# Nanobody substitutions against a Leuconostoc primase helical domain

The surface covered by this nanobody was a mostly helical patch on a Leuconostoc protein containing a primase alpha helix C-terminal domain. It offered aliphatic and aromatic side chains, with a few polar and charged ones among them.

Target sequence: MASNVATKGNKQNKRVPKYSIQQRWQMILDGFTEGERNNQVVSLAGYLLKVDVKANVAYEIIQKINNESSVPLPESEINTIFRSVYNTEKRRRLGGGL

Starting nanobody: QVQLVESGGGLVQAGGSLRLSCAASGRTSSIYDMGWFRQAPGKEREIVGAIDLRDGSTYYADSVRGRVTISRDYAQNTVYLQMNSLKPEDTAVYYCAAISFYVSDGGGSYVIEVYWGQGTQVTVSS

In silico complex, binder last:
Amino acid sequence: MASNVATKGNKQNKRVPKYSIQQRWQMILDGFTEGERNNQVVSLAGYLLKVDVKANVAYEIIQKINNESSVPLPESEINTIFRSVYNTEKRRRLGGGL
Amino acid sequence: QVQLVESGGGLVQAGGSLRLSCAASGRTSSIYDMGWFRQAPGKEREIVGAIDLRDGSTYYADSVRGRVTISRDYAQNTVYLQMNSLKPEDTAVYYCAAISFYVSDGGGSYVIEVYWGQGTQVTVSS
């Protein structure tokens, strides 16, 4: 009994750390990181839209940070991610029905 | 349009404590995050911790977790870094930084701006 519970508890306790503040600072200062870029774009775009930065401005900020990154994402991938994040935020503000 | 001034650095013995201050002036209402960074000689600048000024949530780097606390004084536009149980490897220049966002719909503009203080030296002797 105890060994089975301990094994499950260890695996169930591996949660993603809450690091949105850390990600924000890292992305703004250093650009996007290879291997993390999709999640970083989602996180930053979501934050900017949540604090009422206009969508066109948020997009320009994301593109500027991407272009200054050592290994930028392709523009087409940025567009796909940003559109998804924008639509998610728009639905959240309208009560999730749209 | 934001100025940041750090103070409180100095020489302290290992195991000791020190409180750094970062006073912000200028357009402080546009600051959303403030952070503390440090740079030891020959090393890259690294984050020590940060605070989200909207909700008070904090982040601390693993190298200092449990030994530092960030707090703020709204009336003084000041953020503090309390450092305890200091070690020689904490010796560095400590910088305050702020992220400013413009969120107005009417102004068209916004840009993320990062402002840095000039730094304050912390030296931890054994």

Nothing here was measured: the structures were predicted, and each effect came from comparing computed interfaces. Residues are numbered sequentially along each chain, with no antibody numbering scheme. Every substitution was made in the nanobody, and "the parent" means the best design up to that trial.

In the starting model, the target's Trp25 was surrounded by the binder's Asp33, Phe37, Ile47, Ala50, Ala97 and Ile99. The binder's Asp33 and Asp52 formed salt bridges with target Arg24, while CDR3 reached across target Ile28, Leu29, Tyr47, Leu48, Val57 and Ile61.

## Trial 1: S104D+Y110K

Carrying S104D+Y110K, the modelled complex appeared far more stable than the starting one. Position 104 in CDR3 made no lasting contact as serine or aspartate. Tyr110 had rested on target Val57, and Lys110 gave up that contact. Its neighbours gained, with Val111 settling against target Glu60 and Ile61 and Ile112 reaching target Lys64, although binder Asp52 lost touch with target Ile21.

Removing the ring may have let CDR3 seat itself better, but neither substitution was tested alone. Both were carried forward.

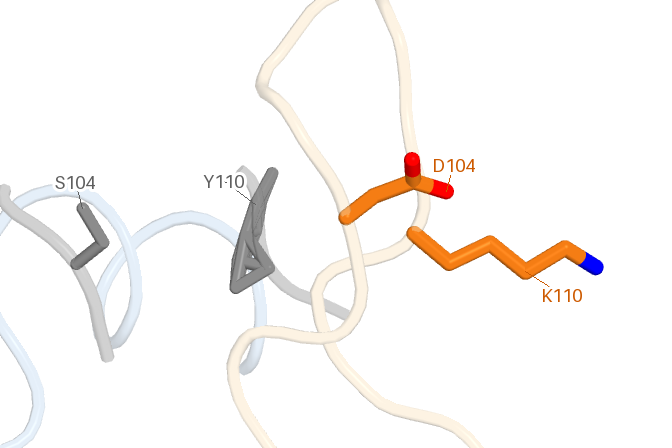
S104D+Y110K with the old binder laid onto the new pose, old side chains in gray and new in orange; target residues, blue in these close-ups, are too distant to be drawn here. Each close-up shows one of several predicted models, with close polar atoms joined by dashes; the text counts only contacts that most of the models share.

## Trial 2: K110W

With the parent as the baseline, K110W sharply lowered predicted affinity. Tryptophan restored a contact between this CDR3 position and target Val57, but binder Val111 came away from target Val57 and Glu60, and binder Tyr32 from target Val51. As with the original tyrosine, a ring here coincided with poorer contact from Val111, suggesting that it got in its neighbour's way. Lys110 stayed.

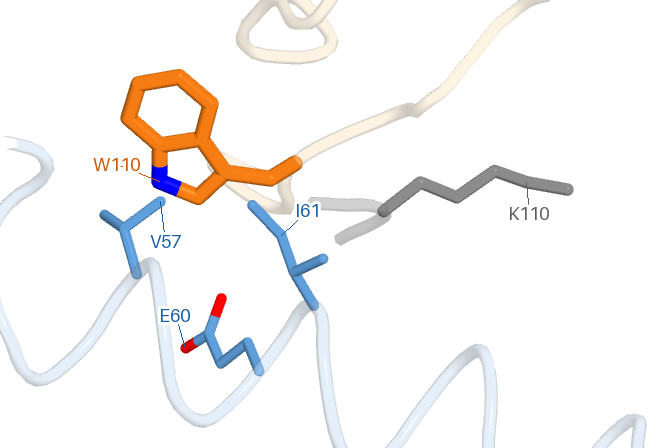
K110W shown with target Val57, Glu60 and Ile61.

## Trial 3: G35Y+Y59T

Predicted affinity after G35Y+Y59T was greatly reduced, and the variant could not be placed reliably on the target. In the parent, Gly35 in CDR1 grazed target Trp25, while Tyr59 in CDR2 lay against target Ile21 and Gln22 and hydrogen-bonded to the latter. A ring at 35 could have crowded the tryptophan, and threonine at 59 was probably too short to replace tyrosine. Either could have been responsible.

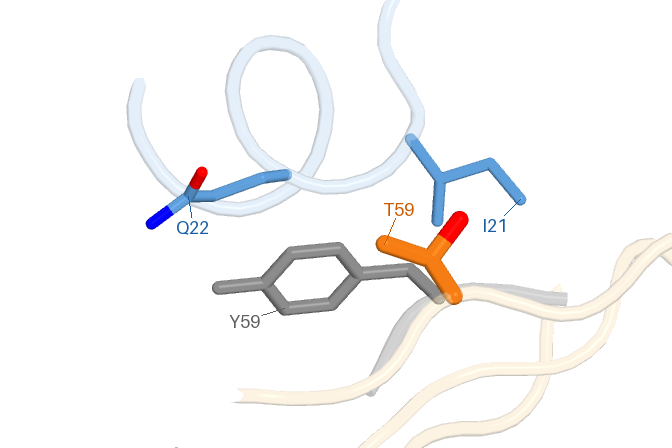
Y59T near target Ile21 and Gln22, with the variant laid onto the parent's pose.

## Trial 4: F101I

With F101I, the predicted complex appeared more stable than the parent. Phe101 in CDR3 had touched target Ile28, Leu48, Val53 and Ile61. Isoleucine kept only Val53 and Ile61, and binder Val111 lost its contact with target Val57.

The shorter contact list did not explain the gain. Possibly a compact, branched side chain fitted this aliphatic patch more comfortably than a rigid ring. F101I joined the parent.

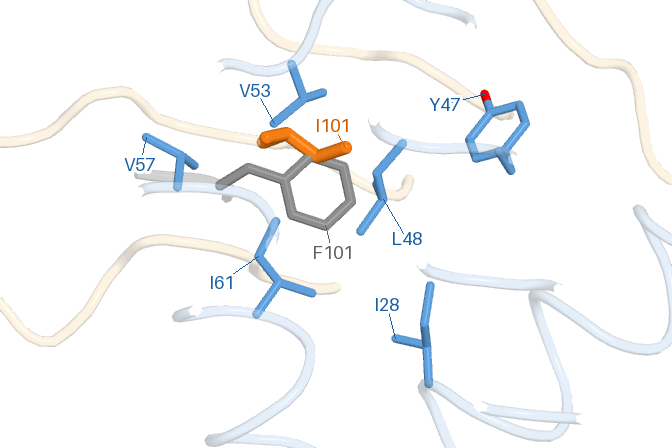
F101I among target Ile28, Tyr47, Leu48, Val53, Val57 and Ile61.

## Trial 5: G56M

Against the parent, G56M kept computed affinity near baseline. Neither glycine nor methionine at this CDR2 position held a contact with the target, so the added hydrophobic side chain apparently had nothing to bury itself against. Binder Ile101 slipped off target Ile61 without evident cost, and the parent was retained.

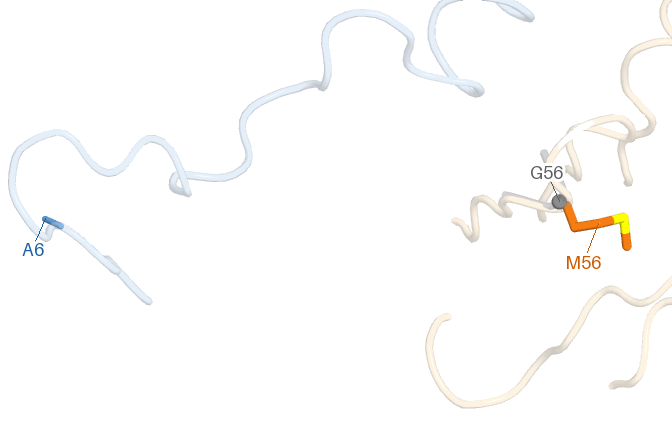
G56M shown with target Ala6.

## Trial 6: G35F+V111F

Expected affinity after G35F+V111F fell steeply, and no trustworthy binding arrangement emerged. The variant put a ring at CDR1 position 35, where glycine had just brushed target Trp25, and another in place of CDR3 Val111, which had sat against target Glu60 and Ile61. Both aromatic replacements of Gly35 had now fared badly, consistent with a lack of room there. Each came with a second substitution, however, so that remained an inference.

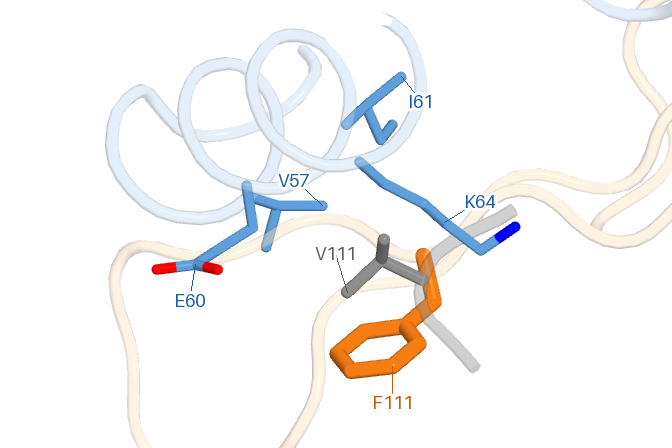
V111F beside target Val57, Glu60, Ile61 and Lys64, with the variant overlaid on the parent's pose.

## Trial 7: S57G

Carrying S57G, the modelled complex appeared about as stable as the parent. Serine and glycine at this CDR2 position both made only glancing contact with target Ile21, so the hydroxyl probably contributed little. Elsewhere, binder Val111 picked up target Val57 while binder Ile101 let go of target Ile61. The substitution was not kept.

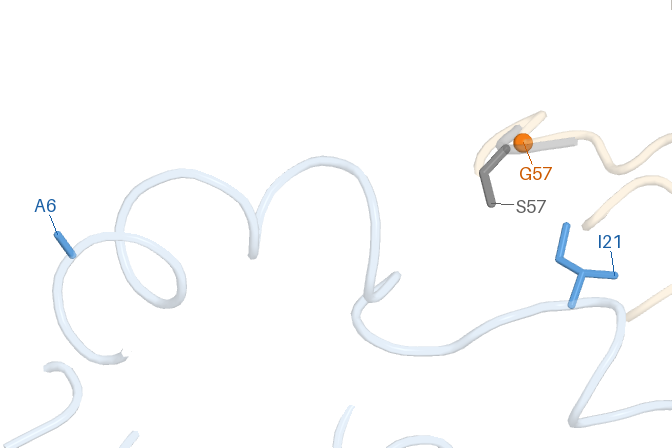
S57G shown with target Ala6 and Ile21.

## Trial 8: A97W

Relative to the parent, A97W lowered predicted affinity drastically and left the binder's placement uncertain. Ala97, at the base of CDR3, had pressed its methyl group against target Trp25. The likeliest reading was steric: a second indole would have needed the space that the target's own tryptophan occupied.

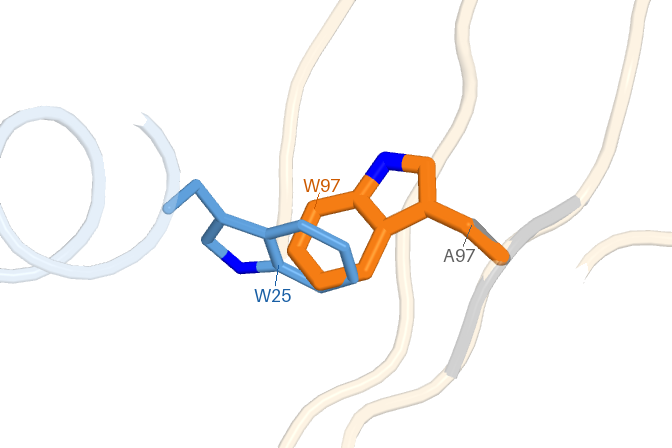
A97W next to target Trp25, with the variant superposed on the parent's pose.

## Trial 9: R54F

Computed affinity after R54F was reduced. Arginine and phenylalanine at this CDR2 position both leaned on target Val51, and binder Val111 even gained target Val57, so the contacts gave no clear reason. Arginine can offer its aliphatic stem to a valine while keeping its charged tip in water, which may have suited this spot better than a wholly nonpolar ring. Arg54 stayed.

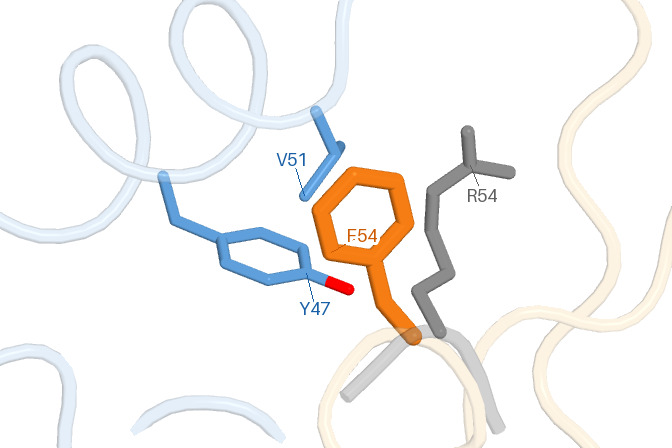
R54F shown with target Tyr47 and Val51.

## Trial 10: D33Q+V103R

With D33Q+V103R, the predicted complex appeared far less stable than the parent and had no dependable binding geometry. Asp33 in CDR1 had formed a salt bridge with target Arg24 and had both hydrogen-bonded to and rested against target Trp25. Glutamine removed the charge and lengthened the side chain. Val103 in CDR3 had only skimmed target Val57, which made Asp33 the stronger suspect, although this pair could not settle it.

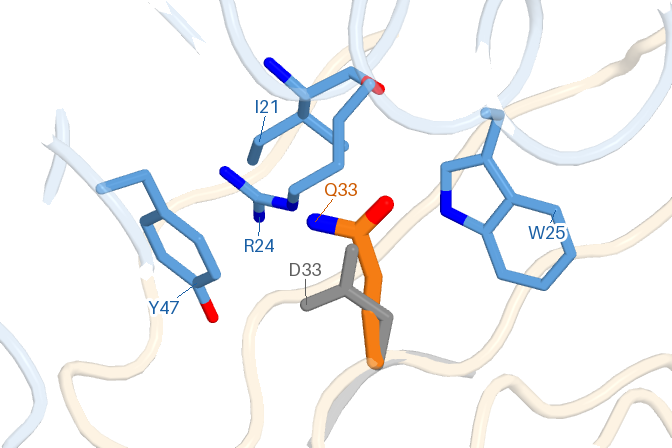
D33Q near target Ile21, Arg24, Trp25 and Tyr47, with the variant laid onto the parent's pose.

## Trial 11: D33V

Taking the parent as the baseline, D33V cut predicted affinity severely, again with no reliable placement. This time position 33 had changed alone. Valine is close to aspartate in size, but can neither pair with target Arg24 nor hydrogen-bond to target Trp25. Together with the glutamine variant, this suggested that the site needed a short, negatively charged side chain.

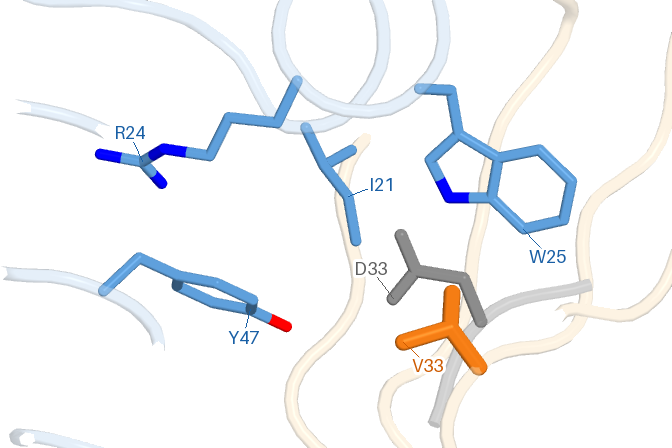
D33V shown with target Ile21, Arg24, Trp25 and Tyr47.

## Trial 12: Y32E

Modelled affinity after Y32E was much reduced. Tyr32 in CDR1 had covered target Val51 and Val53, whereas glutamate only brushed target Tyr47. The binder shifted, pulling its Ile101 off target Ile61 and its Val111 off target Glu60 and Ile61. A carboxylate is a poor partner for valines, and the losses in CDR3 suggested that the ring had also helped hold the whole binder in position.

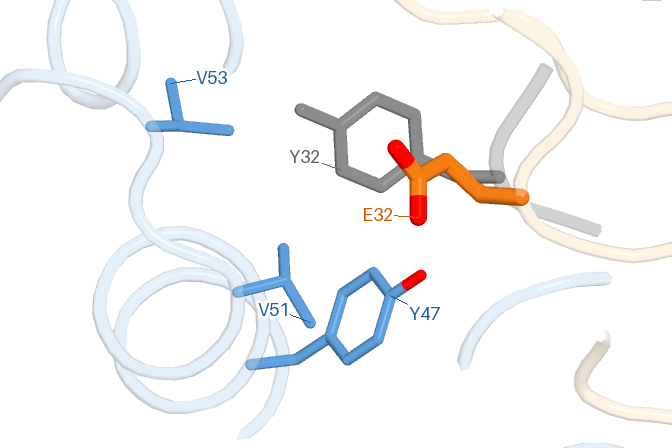
Y32E shown with target Tyr47, Val51 and Val53.

## Trial 13: Y102F

Carrying Y102F, the computed complex appeared roughly as stable as the parent. Either ring at this CDR3 position made only marginal contact with target Val57, which binder Val111 also reached in the variant. The tyrosine hydroxyl seemed to have no role at the interface, and the parent stood.

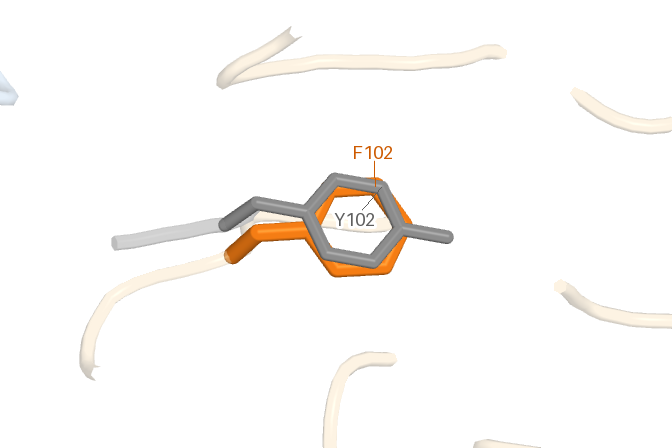
Y102F, with no target residue close enough to be drawn.

## Trial 14: A97R

Compared with the parent, A97R lowered expected affinity by a wide margin, and no credible docked arrangement was found. Arginine replaced the small methyl contact between CDR3 and target Trp25 with a long, charged side chain. Since flexible arginine fared as poorly as rigid tryptophan, size was the simplest shared explanation.

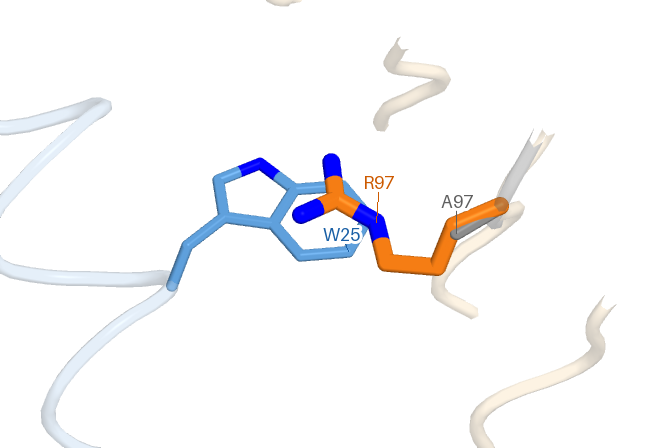
A97R beside target Trp25, with the variant overlaid on the parent's pose.

## Trial 15: S57I+T58A

Predicted affinity after S57I+T58A was essentially unchanged. In CDR2, Ile57 grazed target Ile21 just as serine had, while Ala58 lost the faint touch that threonine had made with the same residue. With glycine, serine and isoleucine all giving similar results at 57, this stretch looked peripheral. Neither substitution was adopted.

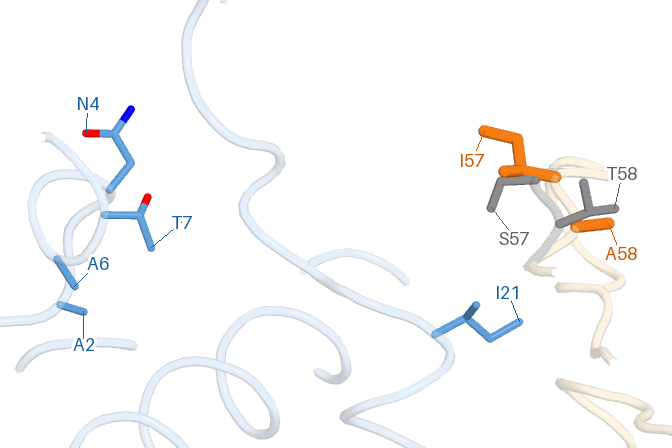
S57I+T58A shown with target Ala2, Asn4, Ala6, Thr7 and Ile21.

## Trial 16: A50L

With A50L, the modelled complex appeared about as stable as the parent. Ala50 in CDR2 had touched target Trp25, and leucine extended that contact to target Ile21 and Gln22. Binder Asp33 gained target Ile21 and binder Val103 gained target Val53, but binder Tyr59 lost target Ile21 and framework Trp116 lost target Leu29. This side of the tryptophan apparently had room for more bulk, though the gains and losses seemed to cancel. Ala50 was retained.

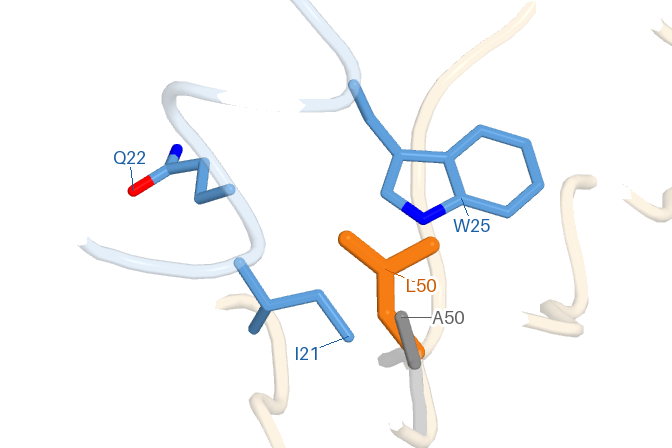
A50L against target Ile21, Gln22 and Trp25.

## Trial 17: I101N+V114W

With the parent as the baseline, I101N+V114W left predicted affinity about level, but in a different pose. In CDR3, polar Asn101 abandoned the contacts that isoleucine had made with target Val53 and Ile61. Val114 had touched target Leu29, whereas Trp114 spread over target Ile28, Ile61, Lys64 and Ile65. The indole may have made up for the lost packing, but the paired change and new pose prevented separating the effects. The parent was kept.

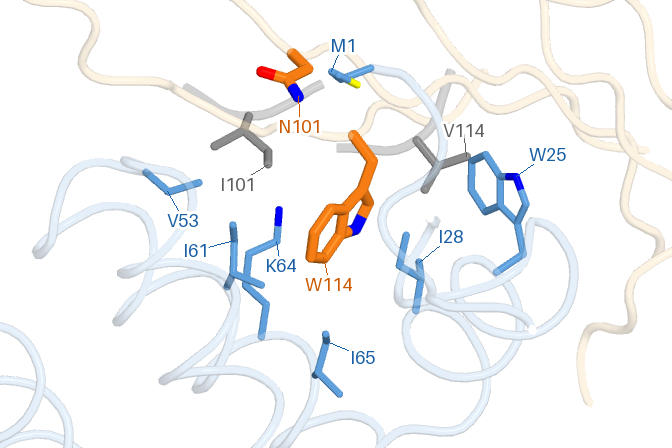
I101N+V114W shown with target Met1, Trp25, Ile28, Val53, Ile61, Lys64 and Ile65.

## Trial 18: I99P

Computed affinity after I99P dropped heavily. Proline at this CDR3 position still touched target Trp25 and Ile28, as isoleucine had. The damage appeared elsewhere: binder Asp33 lost its hydrogen bond to target Trp25, binder Ala50 lost contact with that ring, and binder Tyr59 left target Ile21. Proline restricts the backbone and lacks an amide hydrogen, so it may have distorted the site around the tryptophan.

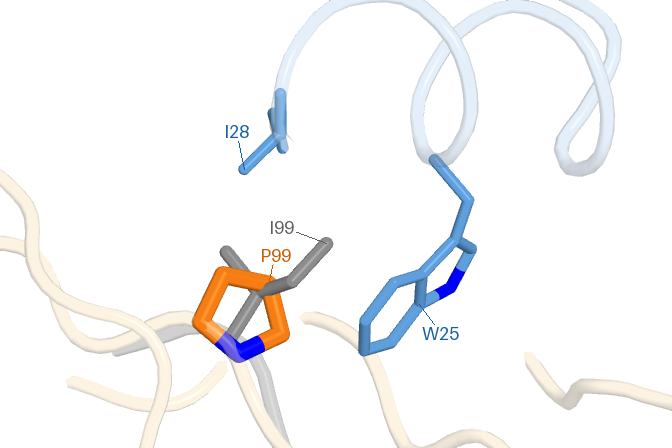
I99P shown with target Trp25 and Ile28.

## The best design and what the target favored

The best design was the parent from trial 4, carrying F101I+S104D+Y110K. It had a confidently modelled interface and was predicted to bind far better than the starting nanobody.

Final sequence: QVQLVESGGGLVQAGGSLRLSCAASGRTSSIYDMGWFRQAPGKEREIVGAIDLRDGSTYYADSVRGRVTISRDYAQNTVYLQMNSLKPEDTAVYYCAAISIYVDDGGGSKVIEVYWGQGTQVTVSS

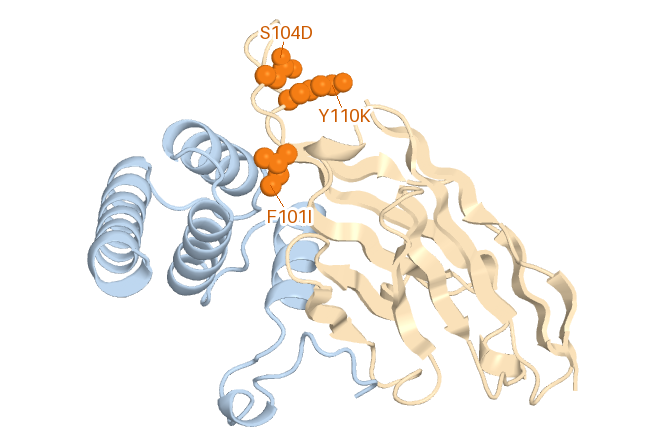
The whole final complex, with the target in pale blue, the binder in pale orange and the side chains that differ from the start as orange spheres.

The predictions favored a close-fitting site around target Trp25. On the binder, that meant aspartate at 33 to engage both Trp25 and the target's Arg24, a small residue at 97, isoleucine rather than proline at 99, and probably glycine at 35. Binder Phe37 and Ala50 lined the same site, with leucine tolerated at 50. Nearby, binder Asp52 also paired with target Arg24, and binder Tyr59 met target Ile21 and Gln22, though neither was varied alone.

Over target Val51 and Val53, the models preferred the binder's Tyr32 to glutamate and its Arg54 to phenylalanine. Across target Ile28, Val53 and Ile61, the best design used branched aliphatic side chains at binder positions 101, 111 and 112, with isoleucine beating phenylalanine at 101. Binder Val114 and Trp116 covered target Leu29. Position 110 did best as a lysine that stayed off the target, while the substitutions tried at 56 to 58 and 102 made little difference.

The predictions argued against removing the charge at binder position 33, adding bulk at 97 and probably 35, placing an acid at 32, or putting a large ring at 110. Extra contacts from a substituted residue were not enough, and often the better guide was whether the rest of the interface stayed seated.